# Shaping a minibinder against a jacalin-type lectin domain

The starting design is a 78-residue minibinder that lays two helices and their connecting loop against a jacalin-type lectin domain-containing protein from Friedmanniomyces endolithicus.

Target sequence: MHAAKIYPALLAFFAILHPAIAQNTTTVTPILTPIFTAQVFLGALVGPISIYDGAQVVEPITHGSINGTALNGTISAGGAAAIGVYANQTVHKTFVEVWGKTDDGMPFFVQVNGIGGVTGQFGSASVTIGGRYAYLEKQFILVSLTDNNANPPTAATIQGWLVSRTA

Starting design: SSEEAAAQLRSLAEVVADKERRLREEPEYWRTPEQKEFLRTTLLDYFLGAIDAEALSPAERAEKERVRARLRRLAERI

Backbone model:
Amino acid sequence: MHAAKIYPALLAFFAILHPAIAQNTTTVTPILTPIFTAQVFLGALVGPISIYDGAQVVEPITHGSINGTALNGTISAGGAAAIGVYANQTVHKTFVEVWGKTDDGMPFFVQVNGIGGVTGQFGSASVTIGGRYAYLEKQFILVSLTDNNANPPTAATIQGWLVSRTA
Amino acid sequence: SSEEAAAQLRSLAEVVADKERRLREEPEYWRTPEQKEFLRTTLLDYFLGAIDAEALSPAERAEKERVRARLRRLAERI
């Protein structure tokens, strides 16, 4: 009386919906919100140090400042940027450690791992920070690093963005 | 400072010696356009150029010029 004919029609209807549901994959697009610009000043270069495919240098950081909508403060002496230049891969890899105080007097510590080339690097920043800026510890922060094109470089600019996801 | 400039020169000379050795021992790996450009731009123009000649003694300035000549010769061999 009934059930077998109704079931095939309902199953065909669900089969038609399966392709539509399978196509409902959303592309995750990052959204970049600018949050700061930093300036750092460089001391005398340390190195070069030989590495198999190139050389490494260490750029001491003597002082600096951070200004922006989401982070403001000063950078103390004692940190550095370590830059590896890898000739056969035509790549520059950078590691930066800096610290300082925010404009509300809280200490902060930042580590950057970056990659790029002769024109600069992009990287991610890990921030250890308190006070009104403490929310930054939970964020993915994209940074760009660009020196001042002096020979040797005497300063660098670091721009930072929060990375968020599309809805 | 004079100590920093002298240390930079010694470090650069050691890097040059290492690259001379590697080119001698592994010529097929090291004879690349990328290695030639690295020698001319990174070692010669950037690192050697960054060493403050005014902070060097006369003997150290002469060494700087010897390192320059070694770098140019090494880049020409690639």
């Amino acid at each position: 009386m009934h059930a077998a004919k109704i079931y095939p029609a309902l199953l065909a209807f669900f089969a038609i919906l399966h392709p539509a549901i399978a196509q409902n994959t959303t592309t995750v697009t990052p959204i970049l919100t600018p949050i700061f610009t930093a300036q750092v000043f460089l001391g005398a270069l340390v190195g070069p140090i030989s590495i198999y495919d190139g050389a490494q240098v260490v750029e001491p950081i003597t002082h600096g400042s951070i200004n922006g909508t989401a982070l403001n403060g000063t950078i103390s002496a004692g940190g550095a940027a370590a830059i590896g230049v890898y000739a056969n891969q035509t790549v520059h890899k950078t590691f930066v450690e800096v610290w300082g105080k925010t404009d509300d007097g809280m200490p902060f510590f930042v580590q950057v791992n970056g990659i790029g080339g002769v024109t600069g690097q992009f990287g991610s920043a890990s921030v250890t920070i308190g006070g009104r800026y403490a929310y930054l510890e939970k964020q993915f922060i994209l940074v760009s690093l660009t020196d001042n094109n002096a020979n040797p470089p005497t300063a660098a600019t670091i721009q930072g963005w929060l990375v968020s996801r599309t809805a | 400072s004079s100590e920093e400039a002298a240390a930079q020169l010694r470090s650069l000379a050691e890097v040059v010696a290492d690259k001379e050795r590697r080119l001698r021992e592994e010529p097929e790996y090291w004879r690349t356009p990328e290695q030639k450009e690295f020698l001319r731009t990174t070692l010669l123009d950037y690192f050697l150029g960054a060493i403050d000649a005014e902070a060097l003694s006369p003997a150290e300035r002469a060494e700087k010029e010897r390192v320059r000549a070694r770098l140019r010769r090494l880049a020409e061999r690639i």

Every structure and outcome here comes from computation, and none from a laboratory measurement.

The binder's first helix follows the target from L45 to G54, with the binder's D18 and K19 supplying hydrogen bonds. The connecting loop gathers around target Y52. The second helix covers target A55, V57, V85 and A87 with the binder's F38 and F47, and reaches target P152 and P153. Each candidate is made from, and compared with, the best design so far, called the baseline.

## 1. E34F and Y46W

Are E34F and Y46W together predicted to help or hurt binding?

They hurt badly, and no reliable pose emerges. Both sit in the binder's second helix, where E34 rests on target T90 and Y46 on target P153. Larger aromatic groups might crowd these sites, but the candidate cannot show which change is responsible.

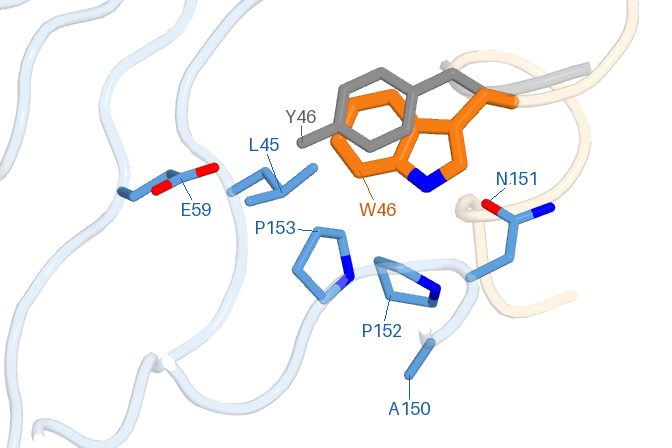
Y46W is overlaid on the baseline pose near target N151, P152 and P153, with the old side chain gray, the new one orange and target residues blue. The close-ups each come from a single predicted structure, whose polar contacts are dashed; the text counts only contacts that most of the models share.

## 2. Q8M and E34W

Would the binder be expected to bind better or worse after Q8M and E34W?

Neither; it should be similar, so the baseline stays. In the first helix, M8 gives up glutamine's hydrogen bond to the target's L45 backbone and only grazes that loop. W34 leaves target T90 for D53 and A87. The binder's K19 gains a hydrogen bond to target S50, while its loop loses contacts with target Y52 and N88. Gains and losses may cancel.

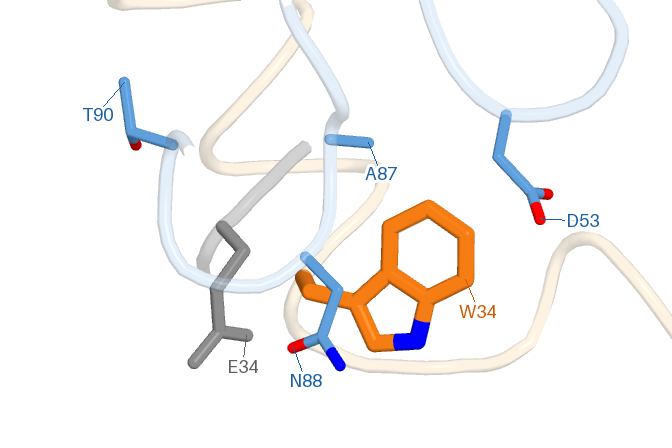
E34W is shown with target D53, A87, N88 and T90.

## 3. Q35F

How does Q35F alter predicted binding?

It erodes binding severely, leaving no dependable pose. The binder's Q35, early in the second helix, hydrogen-bonds to target D53 and N88. Phenylalanine cannot make those bonds, which this particular baseline may rely on.

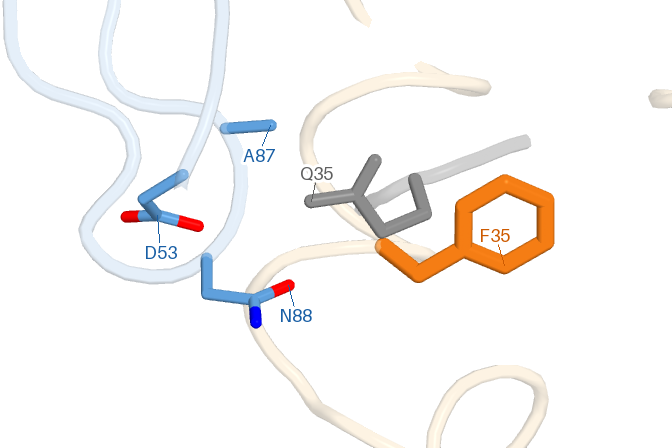
Q35F is overlaid on the baseline pose beside target D53, A87 and N88.

## 4. L43A

If the L43A candidate were built, would it be expected to beat the baseline?

Probably not; it would fall far short, and its placement is uncertain. The binder's L43, in the second helix, only brushes target A55, too little contact to explain the loss. The leucine may instead support the binder's own helical packing.

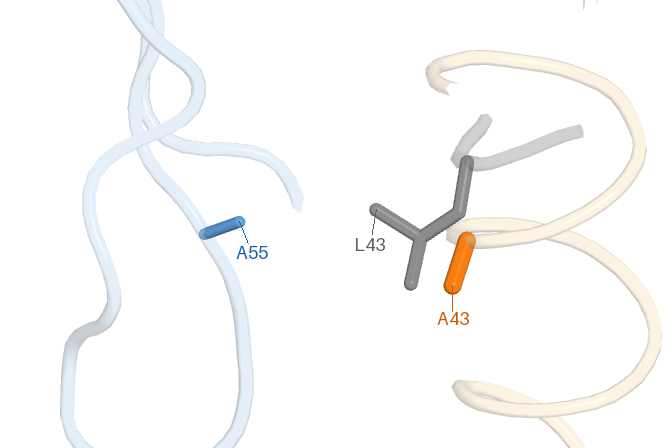
L43A is shown near target A55.

## 5. R22K and Q35F

Do R22K and Q35F help or hurt modelled binding?

They hurt greatly, with no trustworthy pose. The binder's R22, late in the first helix, lies against target Y52; lysine keeps the charge but lacks arginine's flat end group. Since Q35F alone already causes a large loss on this baseline, the cost of R22K is unknown.

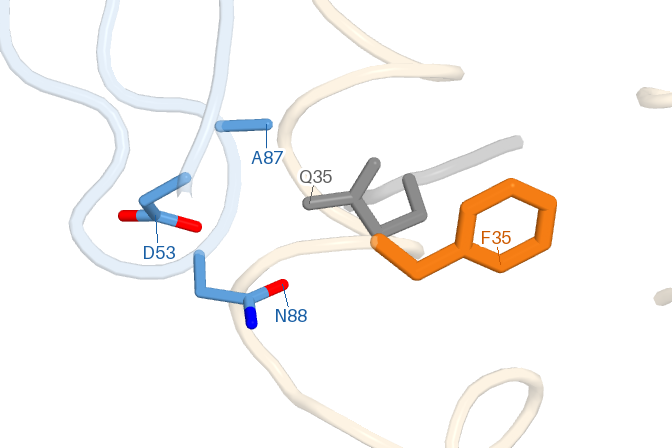
Q35F is laid onto the baseline pose with target D53, A87 and N88.

## 6. Y29R

Is predicted binding better or worse after Y29R?

Neither, and the change is not kept. In the binder's loop, R29 preserves the tyrosine's packing against target Y52 and adds a hydrogen bond to it. That gain may be offset nearby, where the binder's E26 and T32 lose hydrogen bonds to target Y52 and N88, and its E34 leaves target T90.

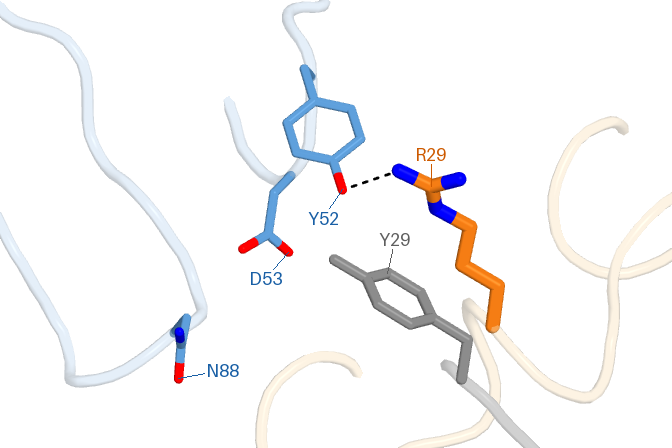
Y29R is shown among target Y52, D53 and N88.

## 7. W30R and Q35V

What do W30R and Q35V do to computed binding?

They weaken it sharply, and no convincing pose remains. The binder's loop loses an aromatic partner for target Y52, while valine, a poor helix former, cannot reproduce glutamine's bonds to target D53 and N88. Either change could account for the loss.

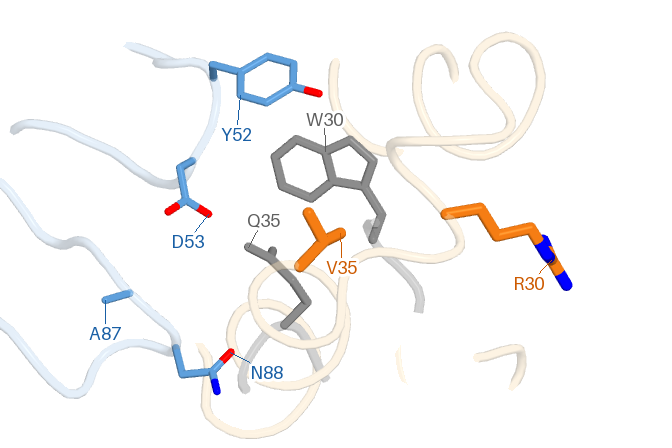
Q35V and W30R are shown with target Y52, D53, A87 and N88.

## 8. R22V and F38D

Would a candidate with R22V and F38D be expected to outdo the baseline?

Probably not; it lands far behind, without a reliable pose. Valine shortens the binder's reach toward target Y52. In the second helix, aspartate replaces a ring covering target G54, A55, V85 and A87. A charge on that nonpolar patch is plausibly costly, though neither change is tested alone.

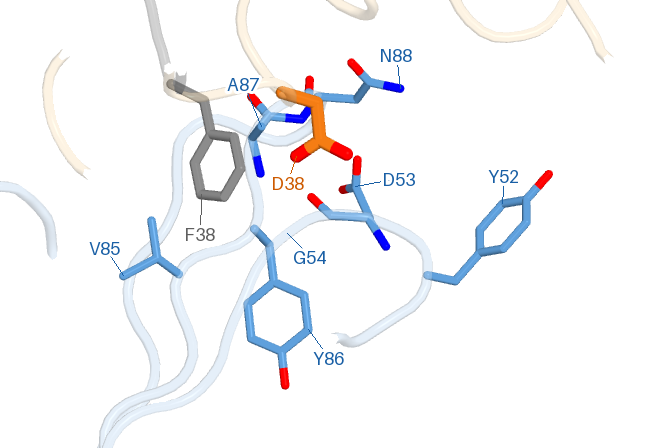
F38D is overlaid on the baseline pose near target G54, V85 and A87.

## 9. Y46T and A50M

Do Y46T and A50M help or hurt predicted binding?

They help, and both enter the baseline. In the second helix, T46 gives up the tyrosine's contact with target P153 and just skims N151. The binder's A50 meets only target P152, whereas M50 also reaches target L45 and N151. Methionine's flexible, nonpolar chain may fill this space better, perhaps with room freed by threonine, but the credit stays with the pair. Elsewhere, the binder's Y29 gains a hydrogen bond to target D53, while bonds to target N88 and packing on T90 are lost.

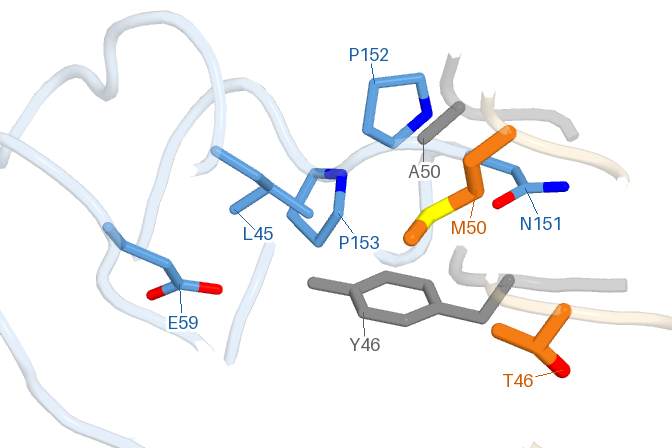
A50M and Y46T are shown with target L45, N151, P152 and P153.

## 10. Y29R and F47E

Should the binder bind better or worse after Y29R and F47E?

Much worse, by prediction, with no credible pose. The binder's Y29 contacts target Y52 and D53, and its F47, in the second helix, covers target P48 and V57. Because Y29R makes little difference on the starting design, suspicion falls on placing a charged glutamate against those nonpolar residues.

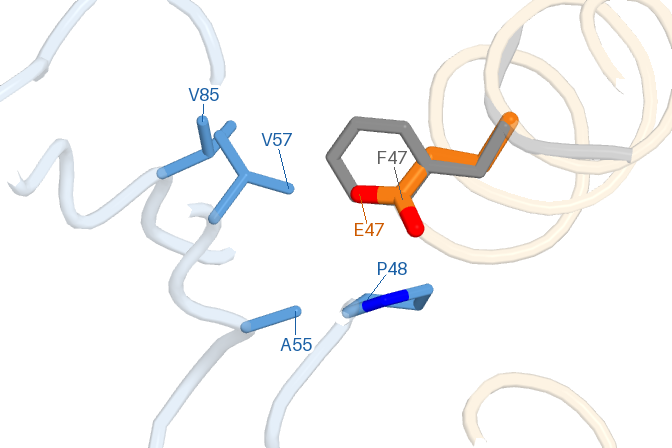
F47E is laid onto the baseline pose near target P48, A55, V57 and V85.

## 11. Q8W

How does Q8W affect modelled binding?

It boosts binding and is carried forward. The binder trades a hydrogen bond to the target's L45 backbone for a broad ring lying across target L45, V46, G47, P48 and V57. Covering this nonpolar surface seems worth more than the bond. Methionine, tried in candidate 2, makes only faint contact here.

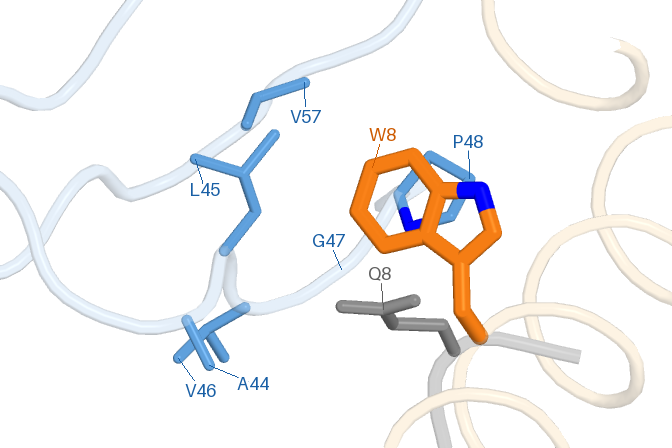
Q8W is shown with target L45, V46, G47, P48 and V57.

## 12. W30F

If built, would the W30F candidate be expected to beat the baseline?

Most likely, yes, so it becomes the new baseline. In the binder's loop, F30 packs against target Y52 just as tryptophan does. The contacts do not explain the gain, though a smaller ring might settle more easily.

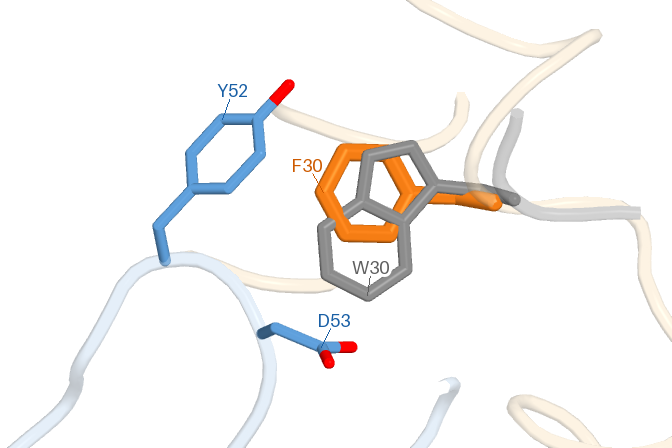
W30F is shown beside target Y52 and D53.

## 13. Y29R and Q35F

Are Y29R and Q35F predicted to help or hurt?

They help, and both are kept. In this baseline, the binder's Y29 packs against target Y52 and N88 and hydrogen-bonds to N88, while its Q35 bonds to target D53 and N88. Afterward, R29 only brushes target Y52 and N88, F35 only brushes target A87 and N88, and the binder's E34 regains target T90.

These contacts offer little explanation. On the starting design, Y29R is neutral and Q35F very damaging, so their effect appears to depend on context, either each other or the changes accumulated since.

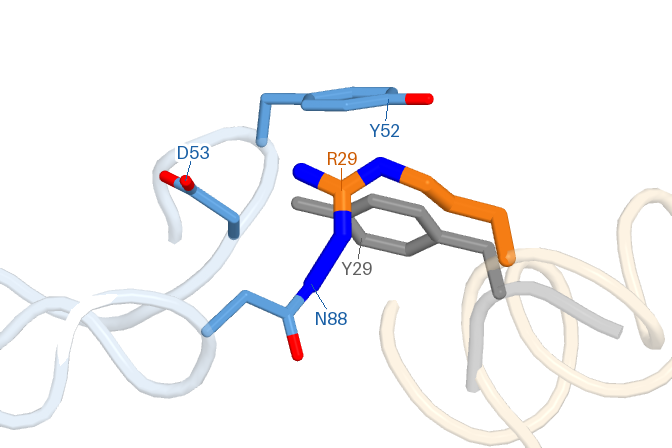
Y29R is shown with target Y52, D53 and N88.

## 14. K19E

Is computed binding better or worse after K19E?

Far worse. From the first helix, the binder's K19 hydrogen-bonds to target S50 and the backbone of I51 and G54. Glutamate is shorter and cannot donate hydrogen bonds to backbone carbonyls, which probably explains why it merely grazes target G54. The binder's R22 picks up bonds to target S50 and I51, and R29 to target Y52, but the binder's E26 and F30 lose their packing on Y52.

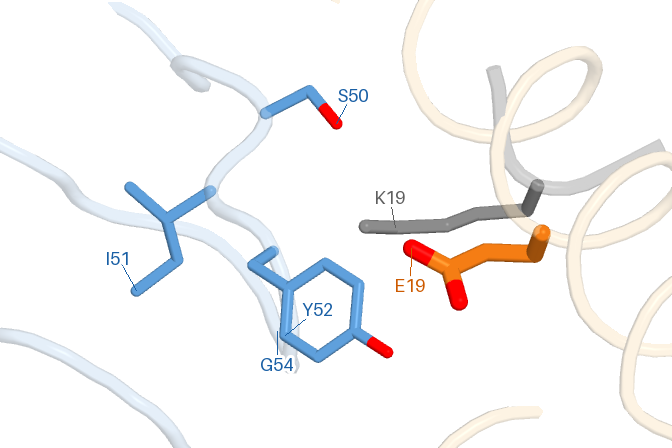
K19E is shown with target S50, I51, Y52 and G54.

## 15. K19R and E34Q

What do K19R and E34Q do to predicted binding?

They erode it heavily, leaving the pose unresolved. Arginine keeps the positive charge, but its wider tip may not fit where lysine meets target S50, I51 and G54. E34Q also removes a binder charge beside target T90, so arginine's role remains an inference.

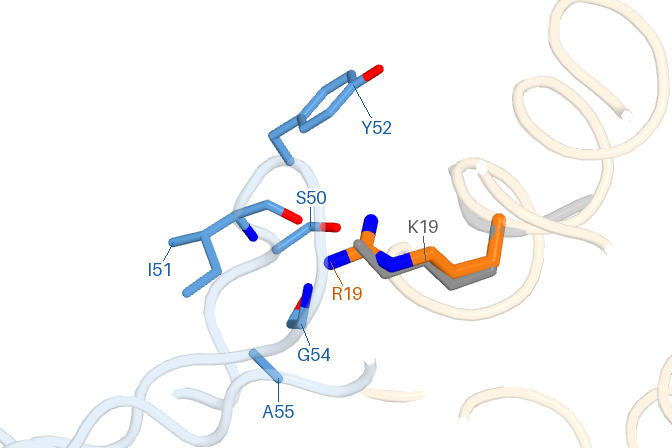
K19R is overlaid on the baseline pose near target S50, I51 and G54.

## 16. R29L and M50H

Would a candidate with R29L and M50H be expected to surpass the baseline?

Probably not; it would fall short. The binder's L29 only grazes target Y52. Its H50 keeps target P152 and hydrogen-bonds to N151, but loses methionine's contact with target L45. New contacts from the binder's T41 to target Q89 and F47 to target A55 come with E34 leaving target T90. Losing nonpolar coverage of target L45 may matter, though the changes are not separated.

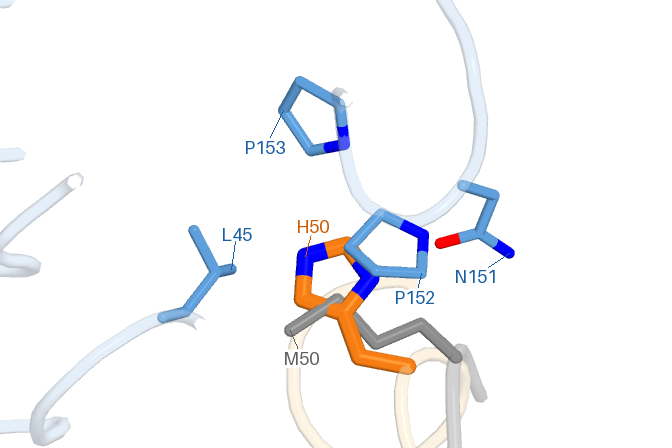
M50H is shown with target L45, N151, P152 and P153.

## The best design and what the target favors

Candidate 13 is the best overall, carrying Q8W, Y29R, W30F, Q35F, Y46T and A50M. Its modelled interface is confident, and it is predicted to bind far better than the starting design.

Final design: SSEEAAAWLRSLAEVVADKERRLREEPERFRTPEFKEFLRTTLLDTFLGMIDAEALSPAERAEKERVRARLRRLAERI

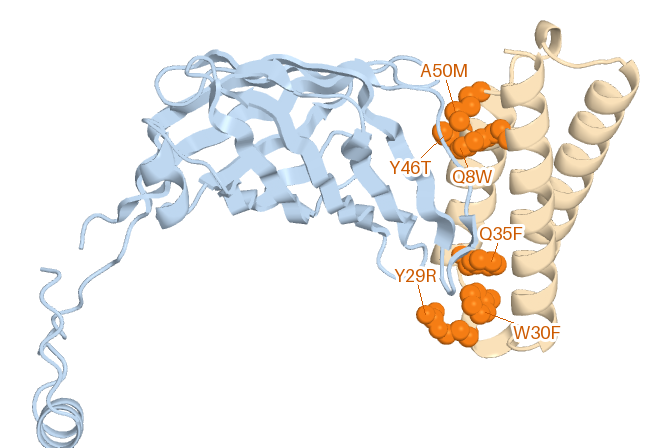
The final complex shows the target in pale blue, the binder in pale orange and the side chains that differ from the start as orange spheres.

The predictions favor broad nonpolar coverage around target L45, P48 and V57, supplied by tryptophan at binder position 8 and phenylalanine at 47. They also favor phenylalanine at 38 over target A55, V85 and A87, and methionine at 50, paired with threonine at 46, between target L45 and P152.

At the polar center, they favor lysine at binder position 19, bonding to target S50 and the nearby backbone, with the binder's D18 alongside. Target Y52 is met by the binder's R22, E26 and F30, with phenylalanine preferred to tryptophan at 30. Binder positions 29 and 35 are best judged in context.

The predictions argue against reversing the charge at binder position 19 or trimming the binder's L43 to alanine. Less directly, since the evidence comes from paired changes, they argue against acidic side chains at 38 and 47, where the target presents nonpolar surface.